Engineer: The starting design is a nanobody against an aminopeptidase from Photobacterium.

Target: MDYDFSQTEINIEQGTLVVTPPLFEFDNFTVVAKVLLQRLDATLIDQEPSADLQQWLIDFEGCQLLLKAEYYTASMWLELLTLNDIESLIFIQQLLSHY

Starting nanobody: EVQLVESGGGVVQPGGSLRLSCAASGFAISTRKMYWYRQAAGIERELIASIAKTGFPEYVKSVKGRFTISRDNSENTMYLQMNSLRAEDTGLYYCAKFEFRPASSSGGTGTAYLYWGQGTLVTVSS

How does it sit?

Analyst: The structures here are all modelled, and the effects on binding are predicted from them rather than measured. Numbering runs sequentially along each chain, without an antibody scheme.

In CDR1, Tyr35 rests on the target's helical Phe91 and Leu95, and Lys33 on its Asp41 and Leu95. CDR2 is more polar: Lys53 pairs with target Asp41, Glu58 pairs with target Arg39, and Ser50 hydrogen-bonds to target Tyr99. In CDR3, Phe98 and Leu114 also meet target Phe91, while Phe100 lies over the target's Gly62, Cys63 and Asp85. Framework residues Leu47 and Val60 lean on target His98.

Engineer: The first step is A103S, in CDR3, where the alanine touches target Asn84. What happens?

Analyst: It is predicted to be harmless, with no gain. Serine keeps that contact and adds a hydrogen bond to target Asp85, which may only repay the cost of displacing water. The start remains the incumbent, the best design so far, on which each mutation is made and judged.

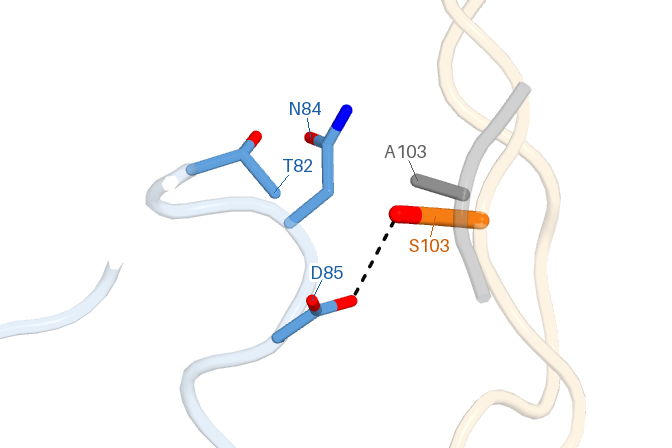
A103S near target Thr82, Asn84 and Asp85, with the old side chain gray, the new one orange and target residues blue. These views use one predicted model apiece and draw its polar contacts as dashes; the description keeps to bonds found in a majority of the models.

Engineer: Ala112, also in CDR3, lies against target Glu87. What about A112N?

Analyst: Predicted binding is about level, so alanine stays. Asparagine meets the same glutamate, and its amide apparently finds nothing more to do.

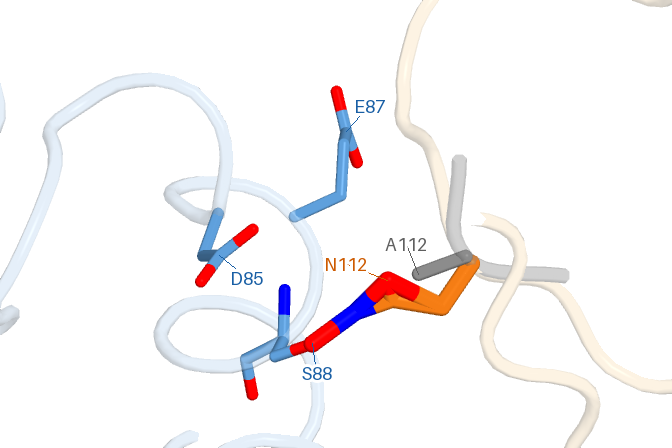
A112N beside target Asp85, Glu87 and Ser88.

Engineer: Y35W changes the CDR1 ring that rests on target Phe91 and Leu95. How does it fare?

Analyst: It is predicted to be very harmful. The variant cannot be placed reliably on the target, so its contacts are unknown. Tryptophan's double ring may be too bulky for the space against this helix.

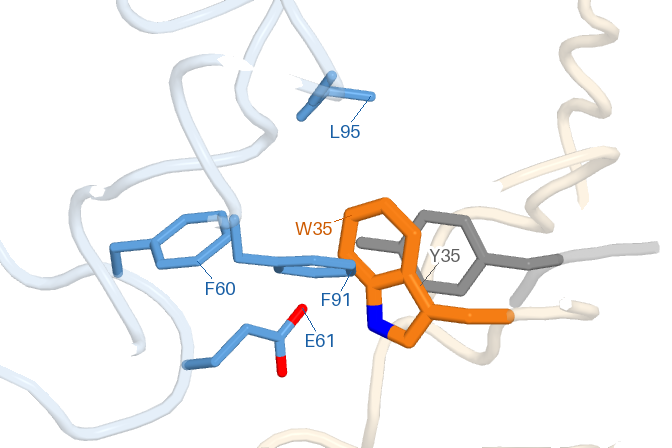
Y35W with target Phe60, Glu61, Phe91 and Leu95.

Engineer: And G108H, at a CDR3 glycine that only grazes target Asn84?

Analyst: That comes out harmless in the prediction, though no better. Histidine makes no lasting contact with the target, which suggests that it faces solvent.

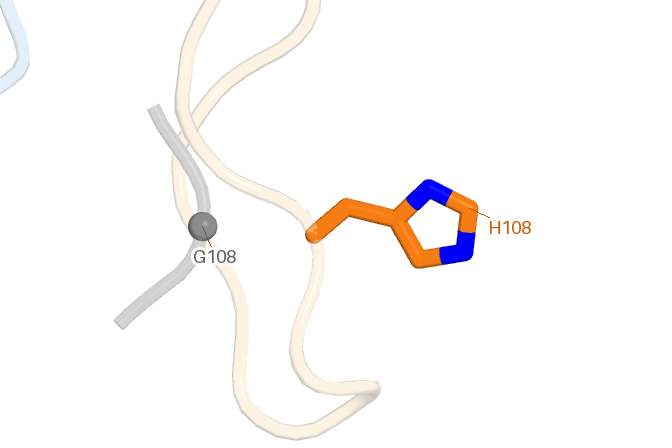
G108H, with the old binder laid onto the new pose and no target residue close enough to draw.

Engineer: Ser50 in CDR2 hydrogen-bonds to target Tyr99. What does S50M do?

Analyst: The prediction is that it is severely harmful, and no dependable arrangement of the complex emerges. Methionine removes the hydroxyl and adds length, so a lost bond, crowding or both could be responsible.

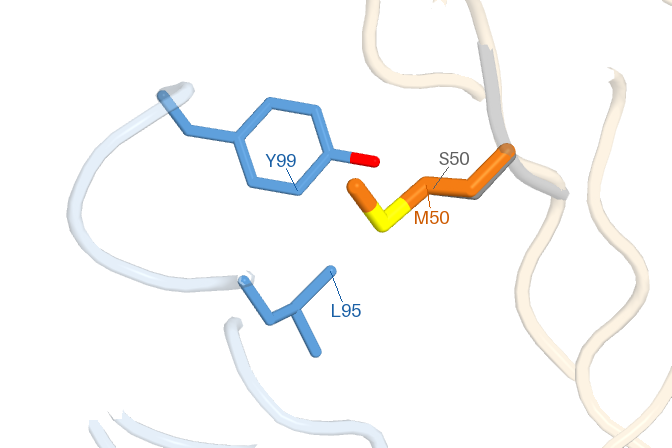
S50M laid onto the earlier design's pose, with target Leu95 and Tyr99.

Engineer: Y59M replaces a CDR2 tyrosine that brushes target His98 and Tyr99. Does it matter?

Analyst: It is predicted to be neutral, leaving the incumbent in place. Methionine just reaches target Tyr99, so the ring seems to contribute little.

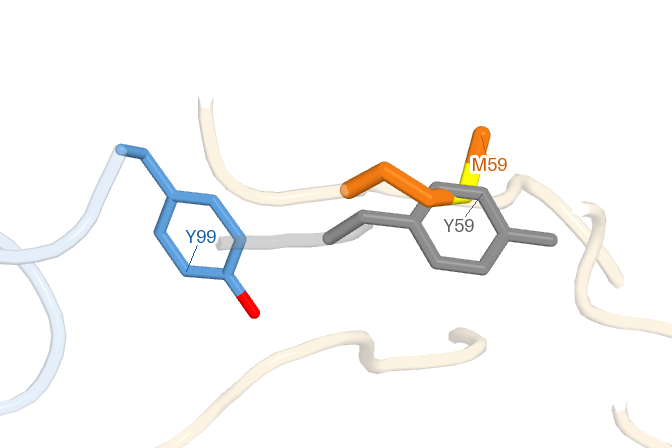
Y59M beside target Tyr99.

Engineer: Y35F removes the hydroxyl from the tyrosine against target Phe91 and Leu95. What follows?

Analyst: This is predicted to be harmful, though less so than tryptophan, and the binding geometry becomes uncertain. Together, the two mutations suggest that both ring size and the hydroxyl matter. The starting contacts show no hydrogen bond from that hydroxyl to the target, so they do not explain its role.

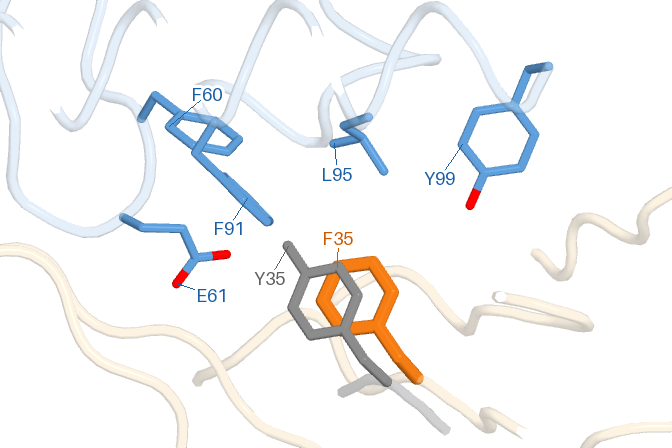
Y35F among target Phe60, Glu61, Phe91, Leu95 and Tyr99.

Engineer: How about Y59W, enlarging the ring that skims target His98 and Tyr99?

Analyst: Overall it is predicted to be harmless, without displacing the incumbent. Tryptophan has no stable target contact. Elsewhere, binder Phe100 gains contact with target Ser88, while binder Glu58 loses its salt bridge to target Arg39. Those shifts may offset each other.

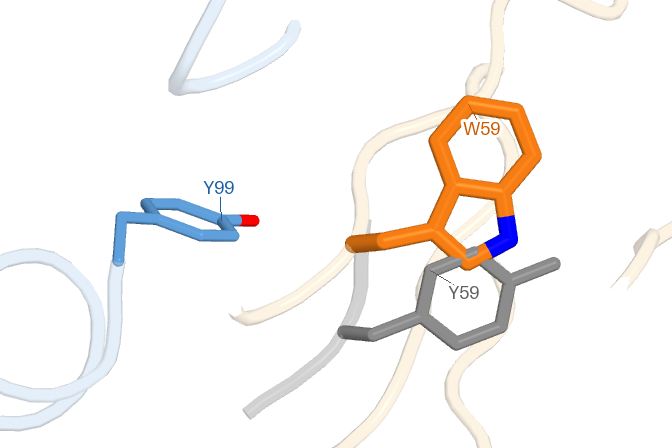
Y59W near target Tyr99.

Engineer: G108Y puts tyrosine in place of the glycine at the edge of target Asn84. What is the result?

Analyst: Little change is predicted, and glycine stays. Like histidine, tyrosine finds no consistent partner on the target, so there seems to be room here but little to grip.

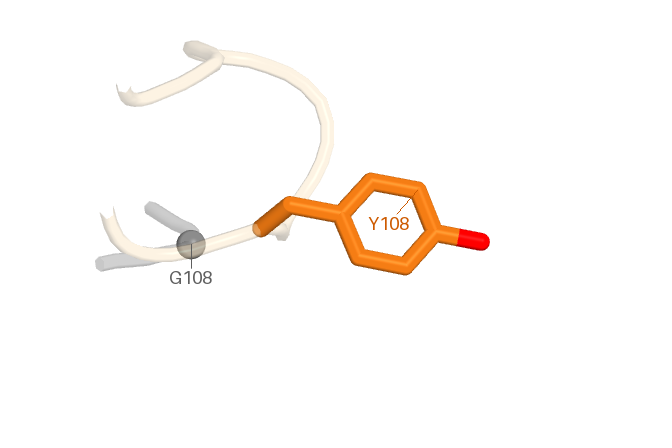
G108Y, with no target residue near enough to show.

Engineer: Pro102 in CDR3 lightly touches target Asp85. What about P102H?

Analyst: It is predicted to be harmful, with no trustworthy placement of the variant. So faint a contact hardly explains the loss. Proline restricts the backbone, and it may hold CDR3 in a shape that suits its neighbours.

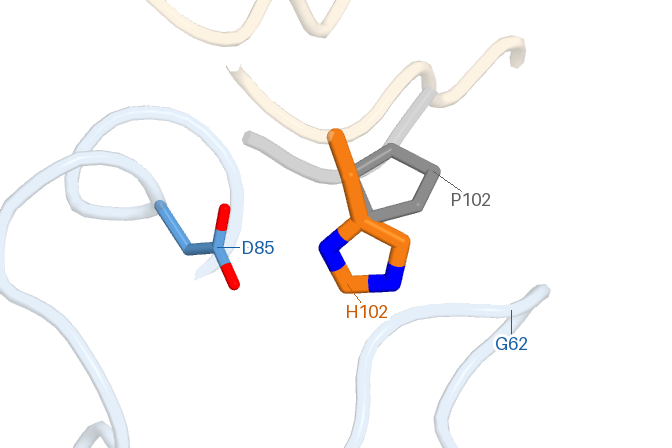
P102H with target Gly62 and Asp85.

Engineer: Glu58 in CDR2 forms a salt bridge with target Arg39 and lies against target Tyr99. How does E58F do?

Analyst: A strongly harmful effect is predicted, and the new contacts cannot be read with confidence. Phenylalanine puts an uncharged, bulky ring beside the arginine. Since Y59W loses the salt bridge at no net cost, shape or polarity may matter as well as the ion pair.

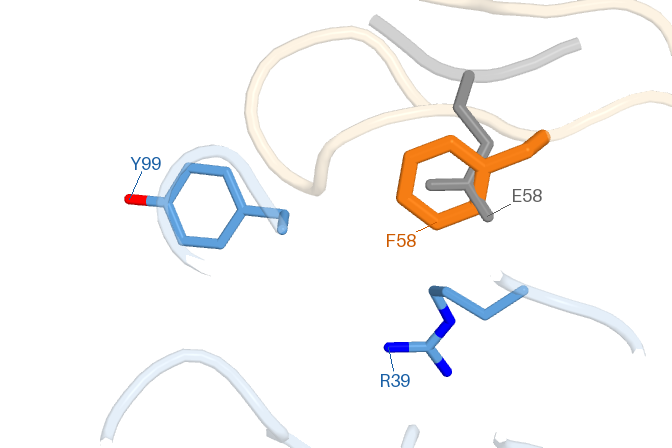
E58F beside target Arg39 and Tyr99.

Engineer: Lys53 in CDR2 holds target Asp41 through packing, a salt bridge and hydrogen bonds involving both backbones. What does K53R do?

Analyst: It is predicted to be helpful, and this variant becomes the incumbent. Arginine keeps all those interactions and adds a hydrogen bond to target Thr43, on a strand. Its broad guanidinium group probably lets it serve both residues while preserving the positive charge.

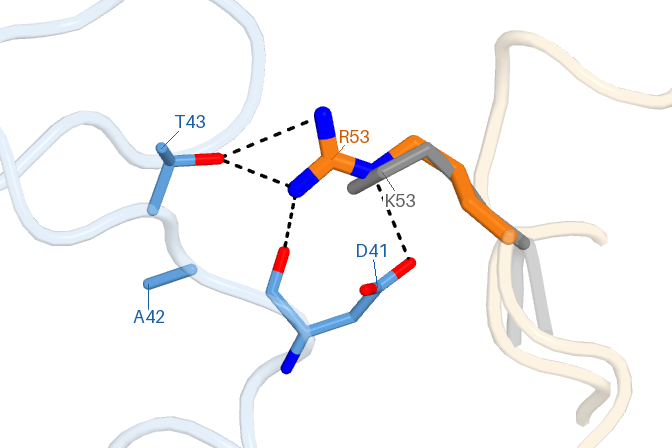
K53R with target Asp41, Ala42 and Thr43.

Engineer: With Arg53 carried forward, E58L replaces the glutamate that meets target Arg39 and Tyr99. How does that compare?

Analyst: It is predicted to be very harmful, leaving the docking unresolved. Leucine is smaller than phenylalanine, so bulk alone is an unlikely explanation. Both results fit a preference for a polar, probably acidic, residue beside the target's arginine.

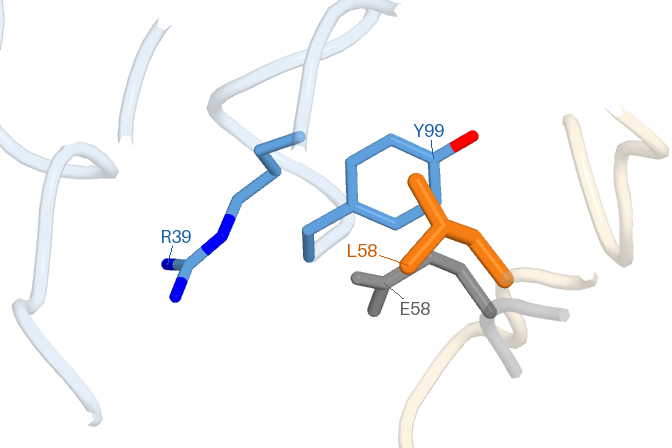
E58L near target Arg39 and Tyr99.

Engineer: And R53D, where the arginine engages target Asp41 and Thr43?

Analyst: The predicted effect is severely harmful, so arginine stays. No reliable complex is available to inspect, but aspartate is much shorter and would bring a negative charge toward target Asp41, probably turning attraction into repulsion.

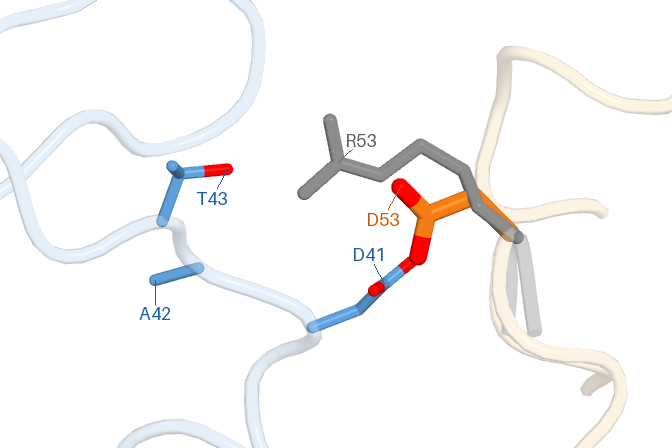
R53D laid onto the earlier design's pose, with target Asp41, Ala42 and Thr43.

Engineer: In this incumbent, Tyr59 only grazes target Tyr99. What does Y59W do here?

Analyst: Again it is predicted to be harmless, and it is not kept. Tryptophan brushes target His98 and Tyr99, consistent with a tolerant position on the rim.

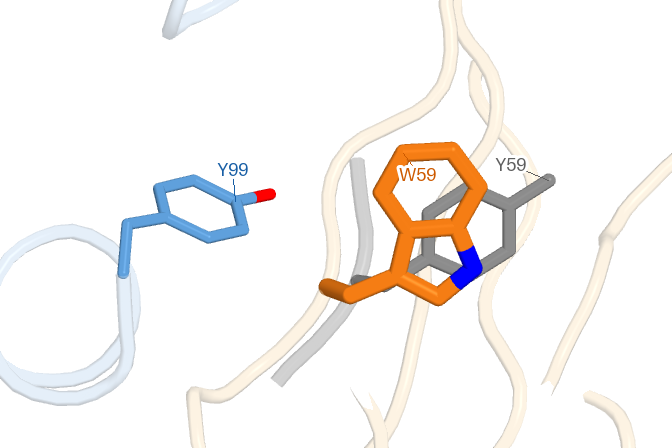
Y59W alongside target Tyr99.

Engineer: Phe100 in CDR3 covers target Gly62, Cys63 and Asp85. What about F100Y?

Analyst: This mutation is predicted to be helpful and joins Arg53 in the incumbent. The ring keeps its contacts, and tyrosine adds a hydrogen bond to target Asp85. Ser103 on the binder reaches the same aspartate without benefit, so the gain may depend on presenting the hydroxyl from a ring that is already well seated.

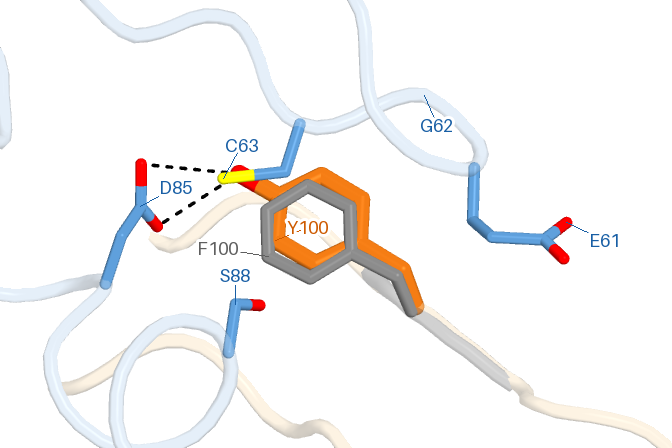
F100Y among target Glu61, Gly62, Cys63, Asp85 and Ser88.

Engineer: Nearby, binder Phe98 contacts target Phe60, Glu61, Ser88 and Phe91. How does F98L fare?

Analyst: It is predicted to make no real difference, so phenylalanine remains. Leucine loses target Ser88 but keeps the others. Hydrophobic packing appears sufficient here, even without an aromatic ring.

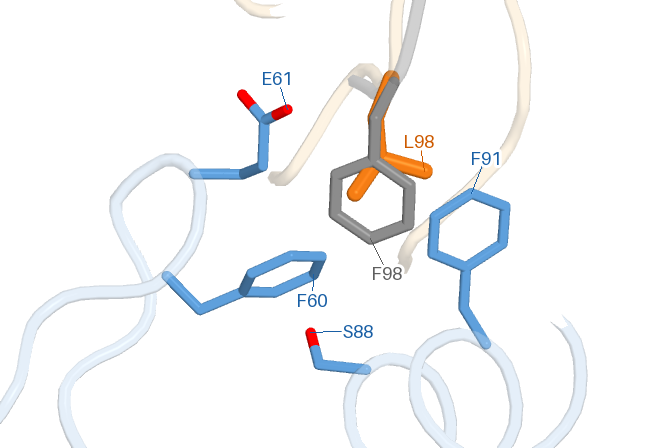
F98L with target Phe60, Glu61, Ser88 and Phe91.

Engineer: Binder Gly108 now has no persistent contact with the target. What does G108Y do in this background?

Analyst: The prediction is harmless, with nothing gained, and the incumbent stands. Tyrosine also stays clear of the target, presumably because this part of CDR3 lies outside the interface.

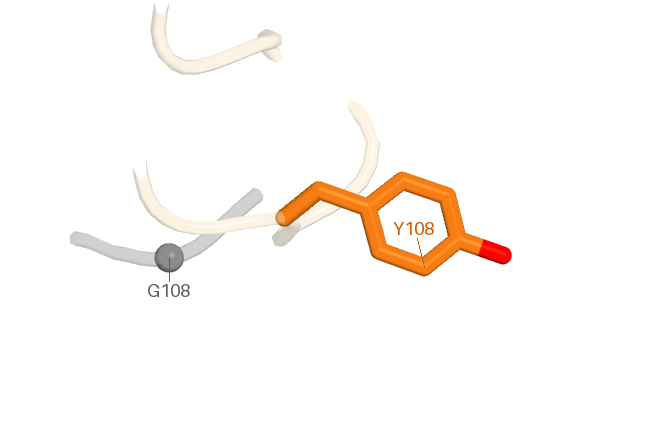
G108Y, with no target residue close enough to appear.

Engineer: Ala52 in CDR2 sits against target Asp41. What happens with A52G?

Analyst: It is predicted to be helpful and is carried forward. Glycine itself hardly meets that aspartate, but binder Lys33 gains a hydrogen bond to target Tyr99. Removing the methyl group may give the lysine room, or let the backbone settle differently.

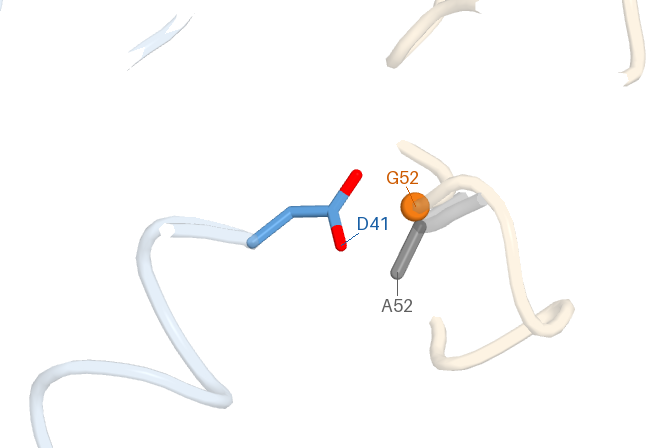
A52G beside target Asp41.

Engineer: Which design ranks highest overall?

Analyst: The one combining A52G, K53R and F100Y: EVQLVESGGGVVQPGGSLRLSCAASGFAISTRKMYWYRQAAGIERELIASIGRTGFPEYVKSVKGRFTISRDNSENTMYLQMNSLRAEDTGLYYCAKFEYRPASSSGGTGTAYLYWGQGTLVTVSS

Its predicted binding is far better than the start's, and confidence in its modelled interface is moderate.

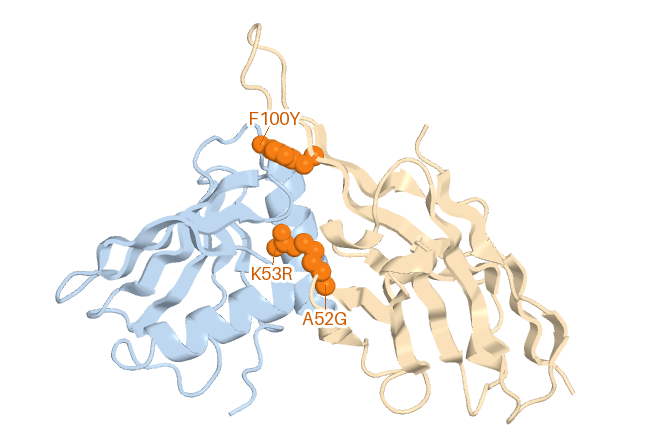
The whole final complex, with the target pale blue, the binder pale orange and side chains that differ from the start as orange spheres.

Engineer: So what does this target want from a binder?

Analyst: The predictions favor a hydrophobic patch over target Phe91 and Leu95, flanked by matched polar groups. In that patch, they prefer tyrosine at binder position 35 and accept phenylalanine or leucine at 98. Around it, they favor arginine at 53 for target Asp41 and Thr43, glutamate at 58 for target Arg39, serine at 50 for target Tyr99, and tyrosine at 100 for target Asp85. Glycine at 52 and proline at 102 are also preferred, perhaps for room and loop shape.

They argue against a negative charge at 53, hydrophobic replacements at 50 or 58, and enlarging the ring or dropping the hydroxyl at 35. Binder positions 59, 103, 108 and 112 tolerate the mutations tried, but offer no predicted gain.